# Nanobody edits against an Mrr domain-containing protein

The target is the restriction endonuclease type IV Mrr domain-containing protein from Bacillota.

Target sequence: MGTGFFEAGNFYPDYIMWIAEGDKQYITFIDPKGIRMLEKNINNPKINFYKTIKDLEARLQPTCAEKQIVLNSFIISGTPAADACVSYNVKKQEFESRNVLFLEDEDCVEKMMSKLL

Starting nanobody, numbered sequentially like the target: QVQLQESGGGLVQAGGSLRLSCAASGTFDVILLMGWYRQAPGKEREFVAAIYITGSTNYADSVKGRFTISRDNAKNTVYLQMNSLKPEDTAVYYCAVHELRLGELRLDDYWGQGTQVTVSS

Predicted structure:
Amino acid sequence: MGTGFFEAGNFYPDYIMWIAEGDKQYITFIDPKGIRMLEKNINNPKINFYKTIKDLEARLQPTCAEKQIVLNSFIISGTPAADACVSYNVKKQEFESRNVLFLEDEDCVEKMMSKLL
Amino acid sequence: QVQLQESGGGLVQAGGSLRLSCAASGTFDVILLMGWYRQAPGKEREFVAAIYITGSTNYADSVKGRFTISRDNAKNTVYLQMNSLKPEDTAVYYCAVHELRLGELRLDDYWGQGTQVTVSS
């Protein structure tokens, strides 16, 4: 399994991780922004991107190509989970089910990798 | 916005080679992939090759082993080296760029004007 990581383009710093496995190419966007600025709304479009990115994924599959493209998006919060849960009035699982993970967790990277499948 | 400038097409005998170039300019967020499509008369546009932001490549079965896609990041230019050309490779070749606009959560597609490749038998 091959992996890579870099900052892209002339926009604000974001991270892109890629994994080549079999006939699939996994391209994962990792956004380390704080979730406090998302209006304390678990349904904010930036939080929902983990789901809406799959529509973009469907558009990217080249017909008659040897490899398929898998897109994923994660937010890695520097805000502690306890604070985030209070602010949003939701449980930690609500964040994690939406690919919002917490940097404070020792298994943060393991959680991310397991969700990529 | 992204603007694309293609070059390198022409007339070549079967078995010959051509190298297409496509330079991208303008402002952009994430260029997720750059690639080539082609359209022969009376046929639908079909995928040829792509190179992704990661450096990985993807090829249509009909060109695998004969065509090579590559990228010069310093010039934002993608190349298609076409070897062992066949008459069935005759088509208008289009450069494509797929940009992910992170602020808008949107995939924007940009297409070149096309460059004619004609392979005589």
């Amino acid at each position: 399994m091959g992996t890579g990581f870099f900052e892209a383009g002339n926009f604000y710093p974001d991270y892109i991780m890629w994994i080549a496995e079999g006939d699939k190419q996994y391209i994962t966007f990792i956004d380390p922004k704080g979730i406090r600025m998302l209006e304390k709304n678990i349904n904010n479009p930036k939080i929902n991107f983990y789901k809406t990115i799959k529509d973009l994924e469907a558009r990217l599959q080249p017909t008659c190509a040897e490899k398929q493209i898998v897109l994923n998006s994660f937010i890695i919060s520097g805000t502690p989970a306890a604070d985030a849960c209070v602010s949003y009035n939701v449980k930690k699982q609500e964040f994690e089910s939406r690919n919002v993970l917490f940097l404070e967790d020792e298994d943060c990277v393991e959680k991310m990798m397991s969700k990529l499948l | 916005q992204v603007q694309l400038q293609e070059s390198g097409g022409g007339l070549v005998q079967a078995g010959g080679s051509l190298r297409l170039s496509c330079a991208a300019s303008g402002t952009f967020d994430v260029i997720l992939l750059m690639g080539w499509y082609r359209q022969a008369p009376g046929k639908e546009r079909e995928f040829v090759a792509a190179i992704y932001i990661t450096g990985s490549t993807n090829y249509a079965d009909s060109v695998k082993g004969r065509f090579t896609i590559s990228r010069d990041n310093a010039k934002n230019t993608v190349y298609l080296q076409m070897n062992s050309l066949k008459p069935e490779d005759t088509a208008v070749y289009y450069c494509a760029v797929h940009e992910l606009r992170l602020g808008e959560l949107r995939l924007d597609d940009y297409w070149g004007q096309g460059t004619q490749v004609t392979v005589s038998s």

All structures and binding effects described here are predicted by computation, not measured.

## Ile53Leu and Asp109Glu

The first mutant makes two edits to the starting nanobody, which serves as the reference. Ile53 in CDR2 rests against target Phe6, and Asp109 in CDR3 forms a salt bridge with target Arg59. Computed binding goes down sharply, and the mutant cannot be placed with confidence. Both edits preserve chemical character, so shape or reach may matter, but their effects cannot be separated here.

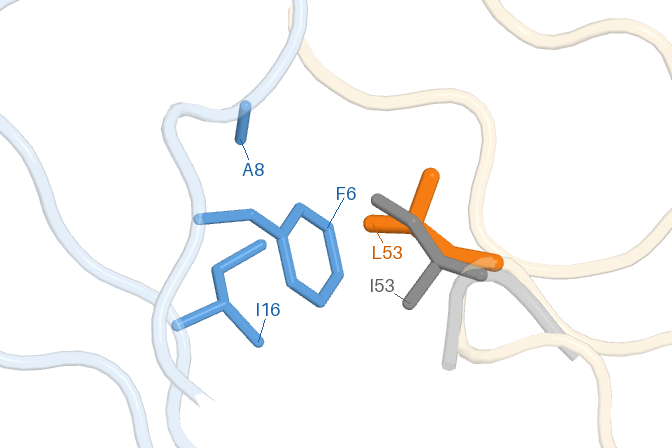
Ile53Leu near target Phe6, Ala8 and Ile16, with the old side chain gray, the new one orange and target residues blue. Each close-up shows one of several predicted models, with close polar atoms joined by dashes; the discussion ignores those that don't recur across predictions.

## Leu32Ile

Leu32 in CDR1 sits against a hydrophobic patch formed by target Ile27, Leu60 and Leu71. With isoleucine, computed binding goes down and no reliable pose emerges. Branching closer to the backbone may fit this patch less well, even though the side chain remains nonpolar.

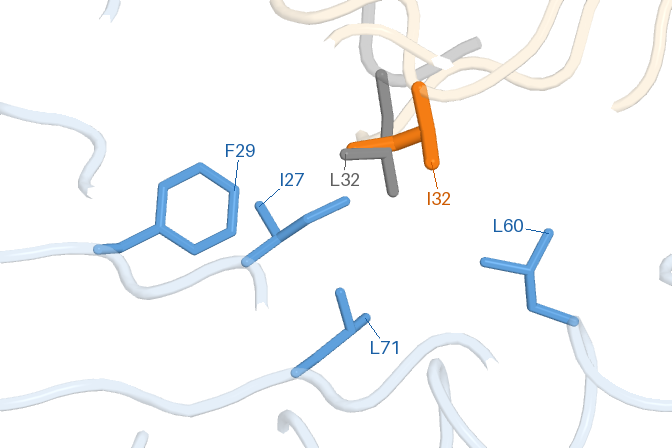
Leu32Ile with target Ile27, Phe29, Leu60 and Leu71.

## Leu33Phe and Asn58Asp

Leu33 in CDR1 only grazes target Leu60. Asn58 in CDR2 hydrogen-bonds to the backbone of target Glu66 and Lys67 and leans on Lys67. The pair sends computed binding down, leaving the pose uncertain. This mutant alone cannot show whether the added ring, the added charge or their combination is responsible.

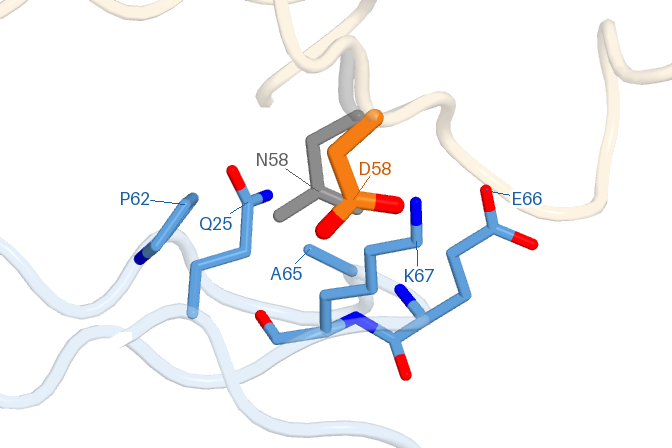
Asn58Asp laid onto the reference pose, beside target Ala65, Glu66 and Lys67.

## Leu33Phe

Here the same CDR1 edit is made alone, replacing the leucine that brushes target Leu60. Computed binding stays about level, and the reference is kept. Phenylalanine also makes only glancing contact with Leu60, while the pose shifts and binder Leu102 loses target Phe11. The ring appears tolerated, which suggests that the previous decline involved Asn58Asp.

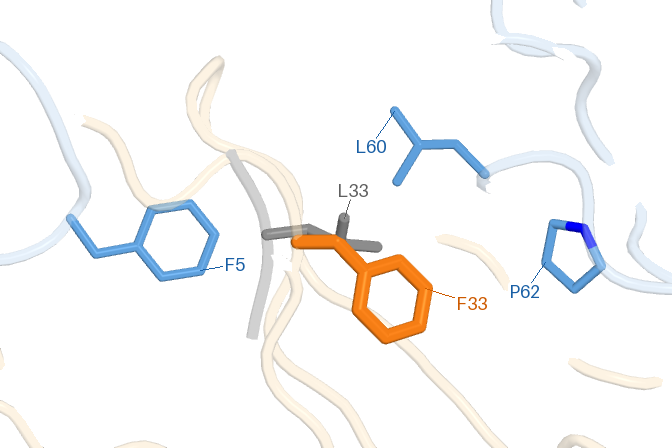
Leu33Phe with target Phe5, Leu60 and Pro62.

## Tyr52Ile

Tyr52 in CDR2 lies against target Gln25 and Ile69. Computed binding goes down when it becomes isoleucine, and the model finds no convincing placement. With the rest of this loop unchanged, the smaller side chain may not make up for the lost ring.

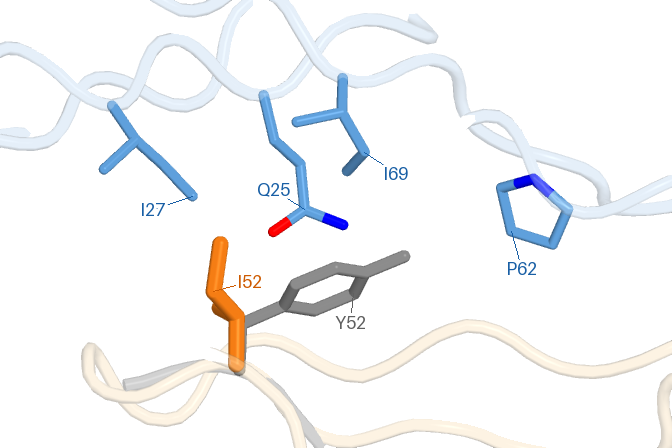
Tyr52Ile laid onto the reference pose, near target Gln25, Ile27 and Ile69.

## Ile53Leu and Asn58Lys

This mutant alters two CDR2 residues: Ile53, which touches target Phe6, and Asn58, which bonds to the backbone of target Glu66 and Lys67. Down goes computed binding, with no dependable pose. Lysine may be too long to preserve those hydrogen bonds, but the leucine could also contribute.

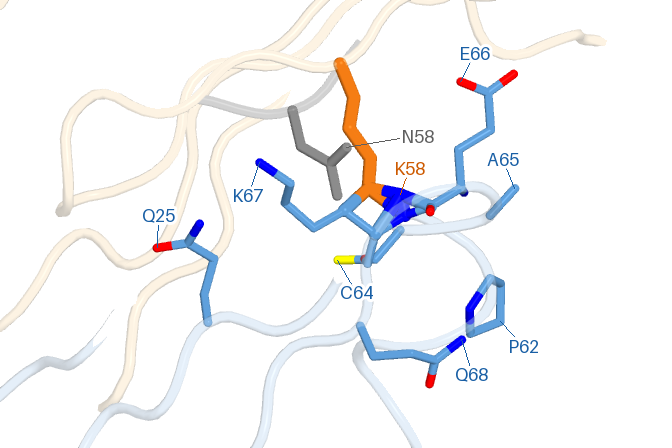
Asn58Lys beside target Ala65, Glu66 and Lys67.

## Tyr52Pro

Proline replaces the CDR2 tyrosine that contacts target Gln25 and Ile69. Computed binding goes down steeply, and the arrangement of the complex is unresolved. Proline restricts the backbone and lacks an amide hydrogen, so it may distort the loop as well as remove contact surface.

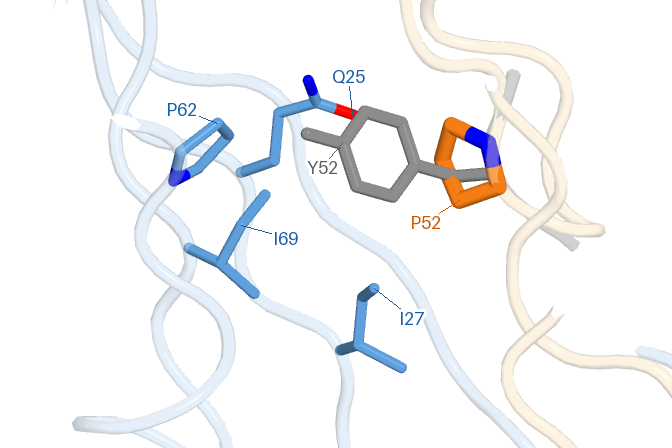
Tyr52Pro laid onto the reference pose, near target Gln25 and Ile69.

## Tyr52Lys and Asp109Trp

Binder Tyr52 normally meets target Gln25 and Ile69, while binder Asp109 pairs with target Arg59. With both replaced, computed binding goes down and no pose is trustworthy. Lysine would bring charge to a partly nonpolar site, and tryptophan cannot form the salt bridge. Either could account for the loss.

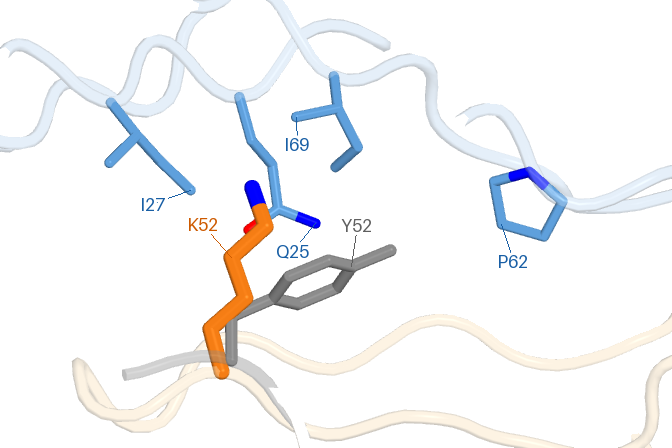
Tyr52Lys laid onto the reference pose, with target Gln25, Ile27 and Ile69.

## Asp109Glu

On its own, this edit lengthens the CDR3 acid that pairs with target Arg59. Computed binding goes down, again without a secure placement. Since the charge is retained, the salt bridge probably depends on aspartate's shorter reach. The decline is smaller than in the first mutant, hinting that Ile53Leu adds a cost there.

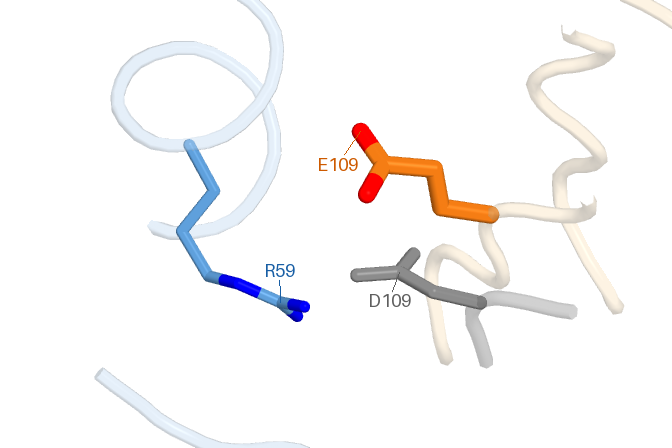
Asp109Glu with target Arg59.

## Tyr52Ile and Asn58Asp

Two CDR2 edits now meet, replacing the tyrosine against target Gln25 and Ile69 and the asparagine bonded to the backbone of target Glu66 and Lys67. Computed binding goes up by a large margin, and this mutant becomes the reference.

Binder Ile52 keeps the tyrosine's partners and adds target Lys67. Binder Asp58 packs along target Ala65, Glu66 and Lys67 and hydrogen-bonds to their backbone, despite the nearby negative charge of Glu66. Elsewhere, binder Ile53 gains target Ile27, and binder His98 gains target Thr63.

Both edits appear earlier in mutants that lose ground, so the benefit seems to belong to the combination. A smaller residue at 52 may let the target loop settle where aspartate can accept hydrogen bonds from its backbone amides.

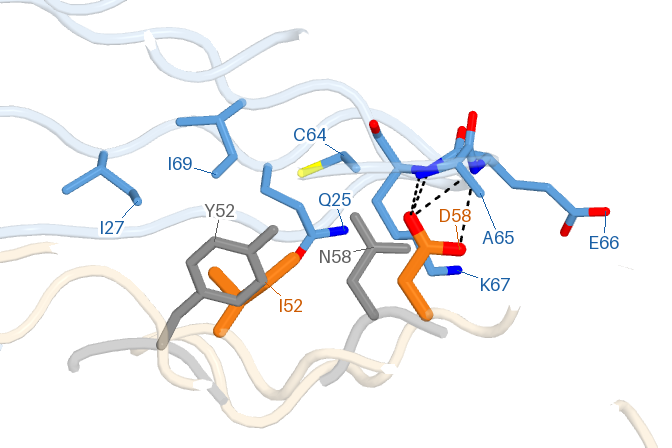
Tyr52Ile and Asn58Asp with target Gln25, Ala65, Glu66, Lys67 and Ile69.

## Leu33Glu

In the new reference, Leu33 of CDR1 contacts target Ile69. Glutamate drives computed binding far down and yields no credible pose. Burying a charge against a hydrophobic residue is the likely cost, consistent with the earlier tolerance of nonpolar phenylalanine.

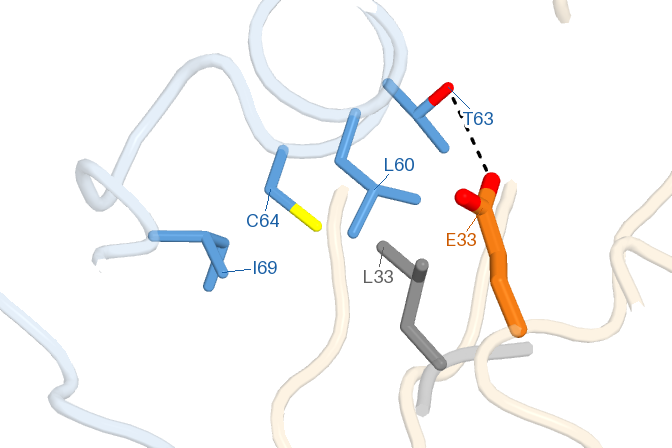
Leu33Glu among target Leu60, Thr63, Cys64 and Ile69.

## Asp58Trp and Leu102Ile

Binder Asp58 holds the target backbone from Ala65 to Lys67, and Leu102 in CDR3 touches target Tyr12, Pro13 and Phe29. Computed binding goes down heavily, and the nanobody's position becomes uncertain. Tryptophan cannot reproduce the carboxylate's hydrogen bonds, a plausible cause, although the effect of Leu102Ile is not isolated.

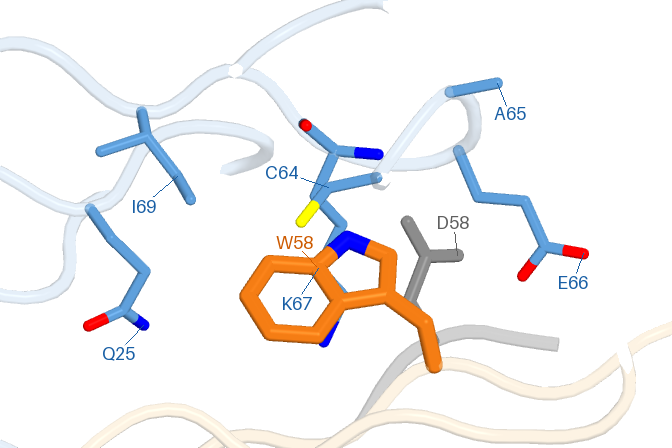
Asp58Trp beside target Ala65, Glu66 and Lys67.

## Thr57Trp and Leu107Tyr

Thr57 in CDR2 has marginal contact with target Lys67. Leu107 in CDR3 lies along the target helix at Leu56, Arg59 and Leu60, and its backbone hydrogen-bonds to Arg59. With these two aromatic replacements, computed binding goes a long way down and no firm pose is found. Crowding at either site is possible.

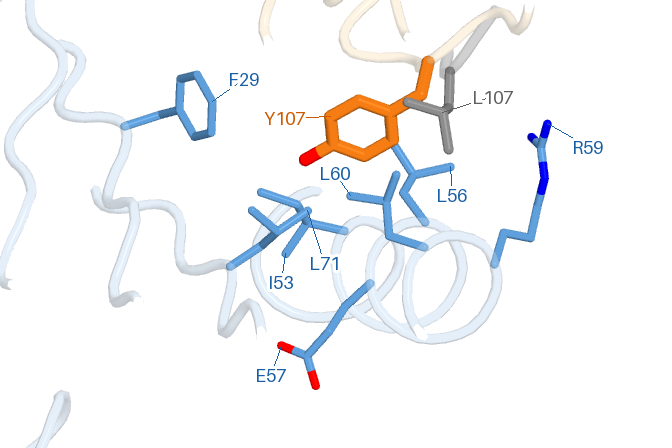
Leu107Tyr laid onto the reference pose, near target Leu56, Arg59 and Leu60.

## Leu102Ile and Leu107Phe

Both edits fall in CDR3, where Leu102 meets target Tyr12, Pro13 and Phe29, and Leu107 meets target Leu56, Arg59 and Leu60. Computed binding again goes down sharply, with no well-defined complex. A rigid ring may suit the helix poorly, but the altered branching at 102 remains another explanation.

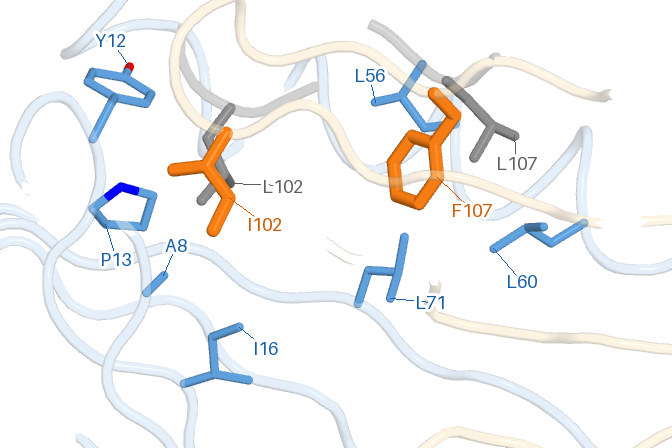
Leu102Ile and Leu107Phe laid onto the reference pose, with target Tyr12, Pro13, Leu56 and Leu60.

## Leu100Met

Leu100 in CDR3 rests on target Phe29. With methionine, computed binding goes up, and the edit joins Ile52 and Asp58 in a new reference. Met100 retains Phe29 and also reaches target Phe49 and Leu56. Nearby, binder Leu102 gains target Asp14, and binder Leu105 gains target Lys46. The longer, flexible side chain probably fills hydrophobic space between strand and helix that leucine cannot reach.

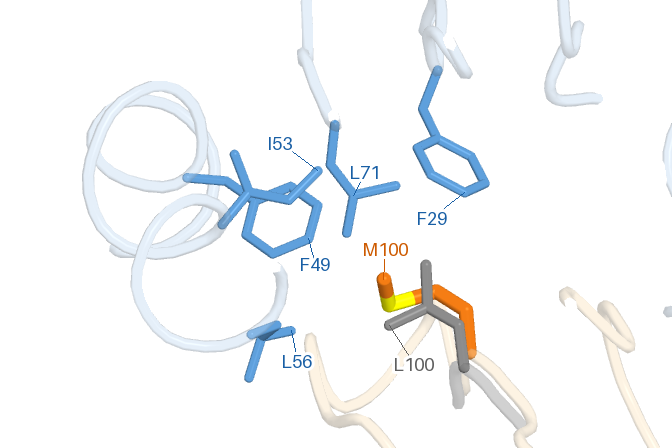
Leu100Met with target Phe29, Phe49 and Leu56.

## Leu107Tyr

This time tyrosine is the only edit, replacing the CDR3 leucine that lies on target Leu56, Arg59 and Leu60. Computed binding goes far down, and the pose cannot be established. The edit is thus enough to cause a large loss in this reference. Together with the phenylalanine mutant, it suggests that a ring here crowds the helix or displaces the backbone hydrogen bond to Arg59.

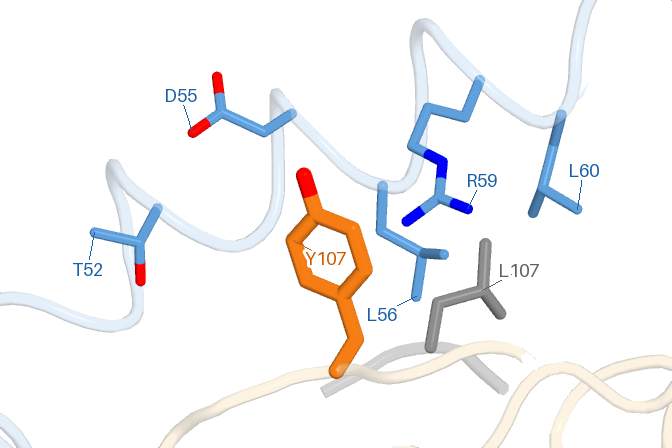
Leu107Tyr with target Leu56, Arg59 and Leu60.

## Ile53Tyr

Ile53 in CDR2 now nestles against target Phe6, Trp18 and Ile27. Tyrosine takes computed binding down substantially and gives no confident placement. This hydrophobic site probably favors a compact side chain of a particular shape, which would also fit the declines in both mutants carrying leucine here.

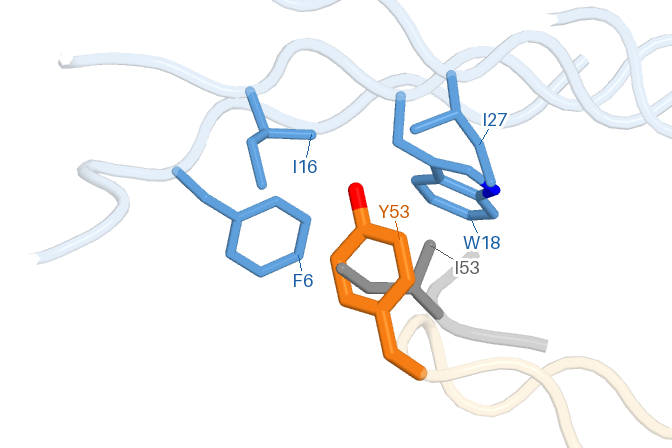
Ile53Tyr among target Phe6, Ile16, Trp18 and Ile27.

## The best design

The best design carries Tyr52Ile, Asn58Asp and Leu100Met. Its computed binding is far above that of the starting nanobody, and its interface is predicted with moderate confidence.

Final sequence: QVQLQESGGGLVQAGGSLRLSCAASGTFDVILLMGWYRQAPGKEREFVAAIIITGSTDYADSVKGRFTISRDNAKNTVYLQMNSLKPEDTAVYYCAVHEMRLGELRLDDYWGQGTQVTVSS

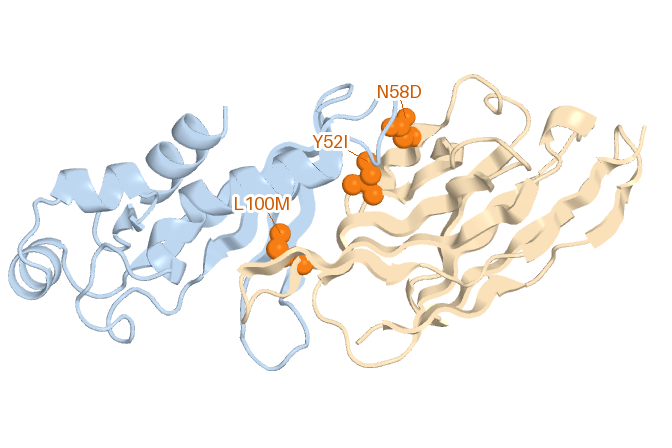
The final complex, with the target pale blue, the binder pale orange and side chains that differ from the start as orange spheres.

## What the predictions favor

The predictions favor closely fitted, nonaromatic side chains on the target's hydrophobic surfaces. On the binder, these are Leu32 against target Ile27, Ile53 against target Phe6, Trp18 and Ile27, Met100 against target Phe29, Phe49 and Leu56, and Leu107 along the target helix. Binder position 33 appears to need a nonpolar residue.

Short acids suit two polar sites. Binder Asp109 pairs with target Arg59, and binder Asp58 bonds to the target backbone from Ala65 to Lys67, an edit favored only together with Ile52. The final model also has hydrogen bonds from binder Thr54 and Ser56 to target Gln25, and a salt bridge from framework Lys64 to target Glu66, though no edit tests these.

The predictions argue against glutamate at binder position 33, proline at 52, and tyrosine at 53 or 107. Even conservative edits such as Leu32Ile and Asp109Glu lower computed binding, so this target appears to select for shape and length as well as chemical class.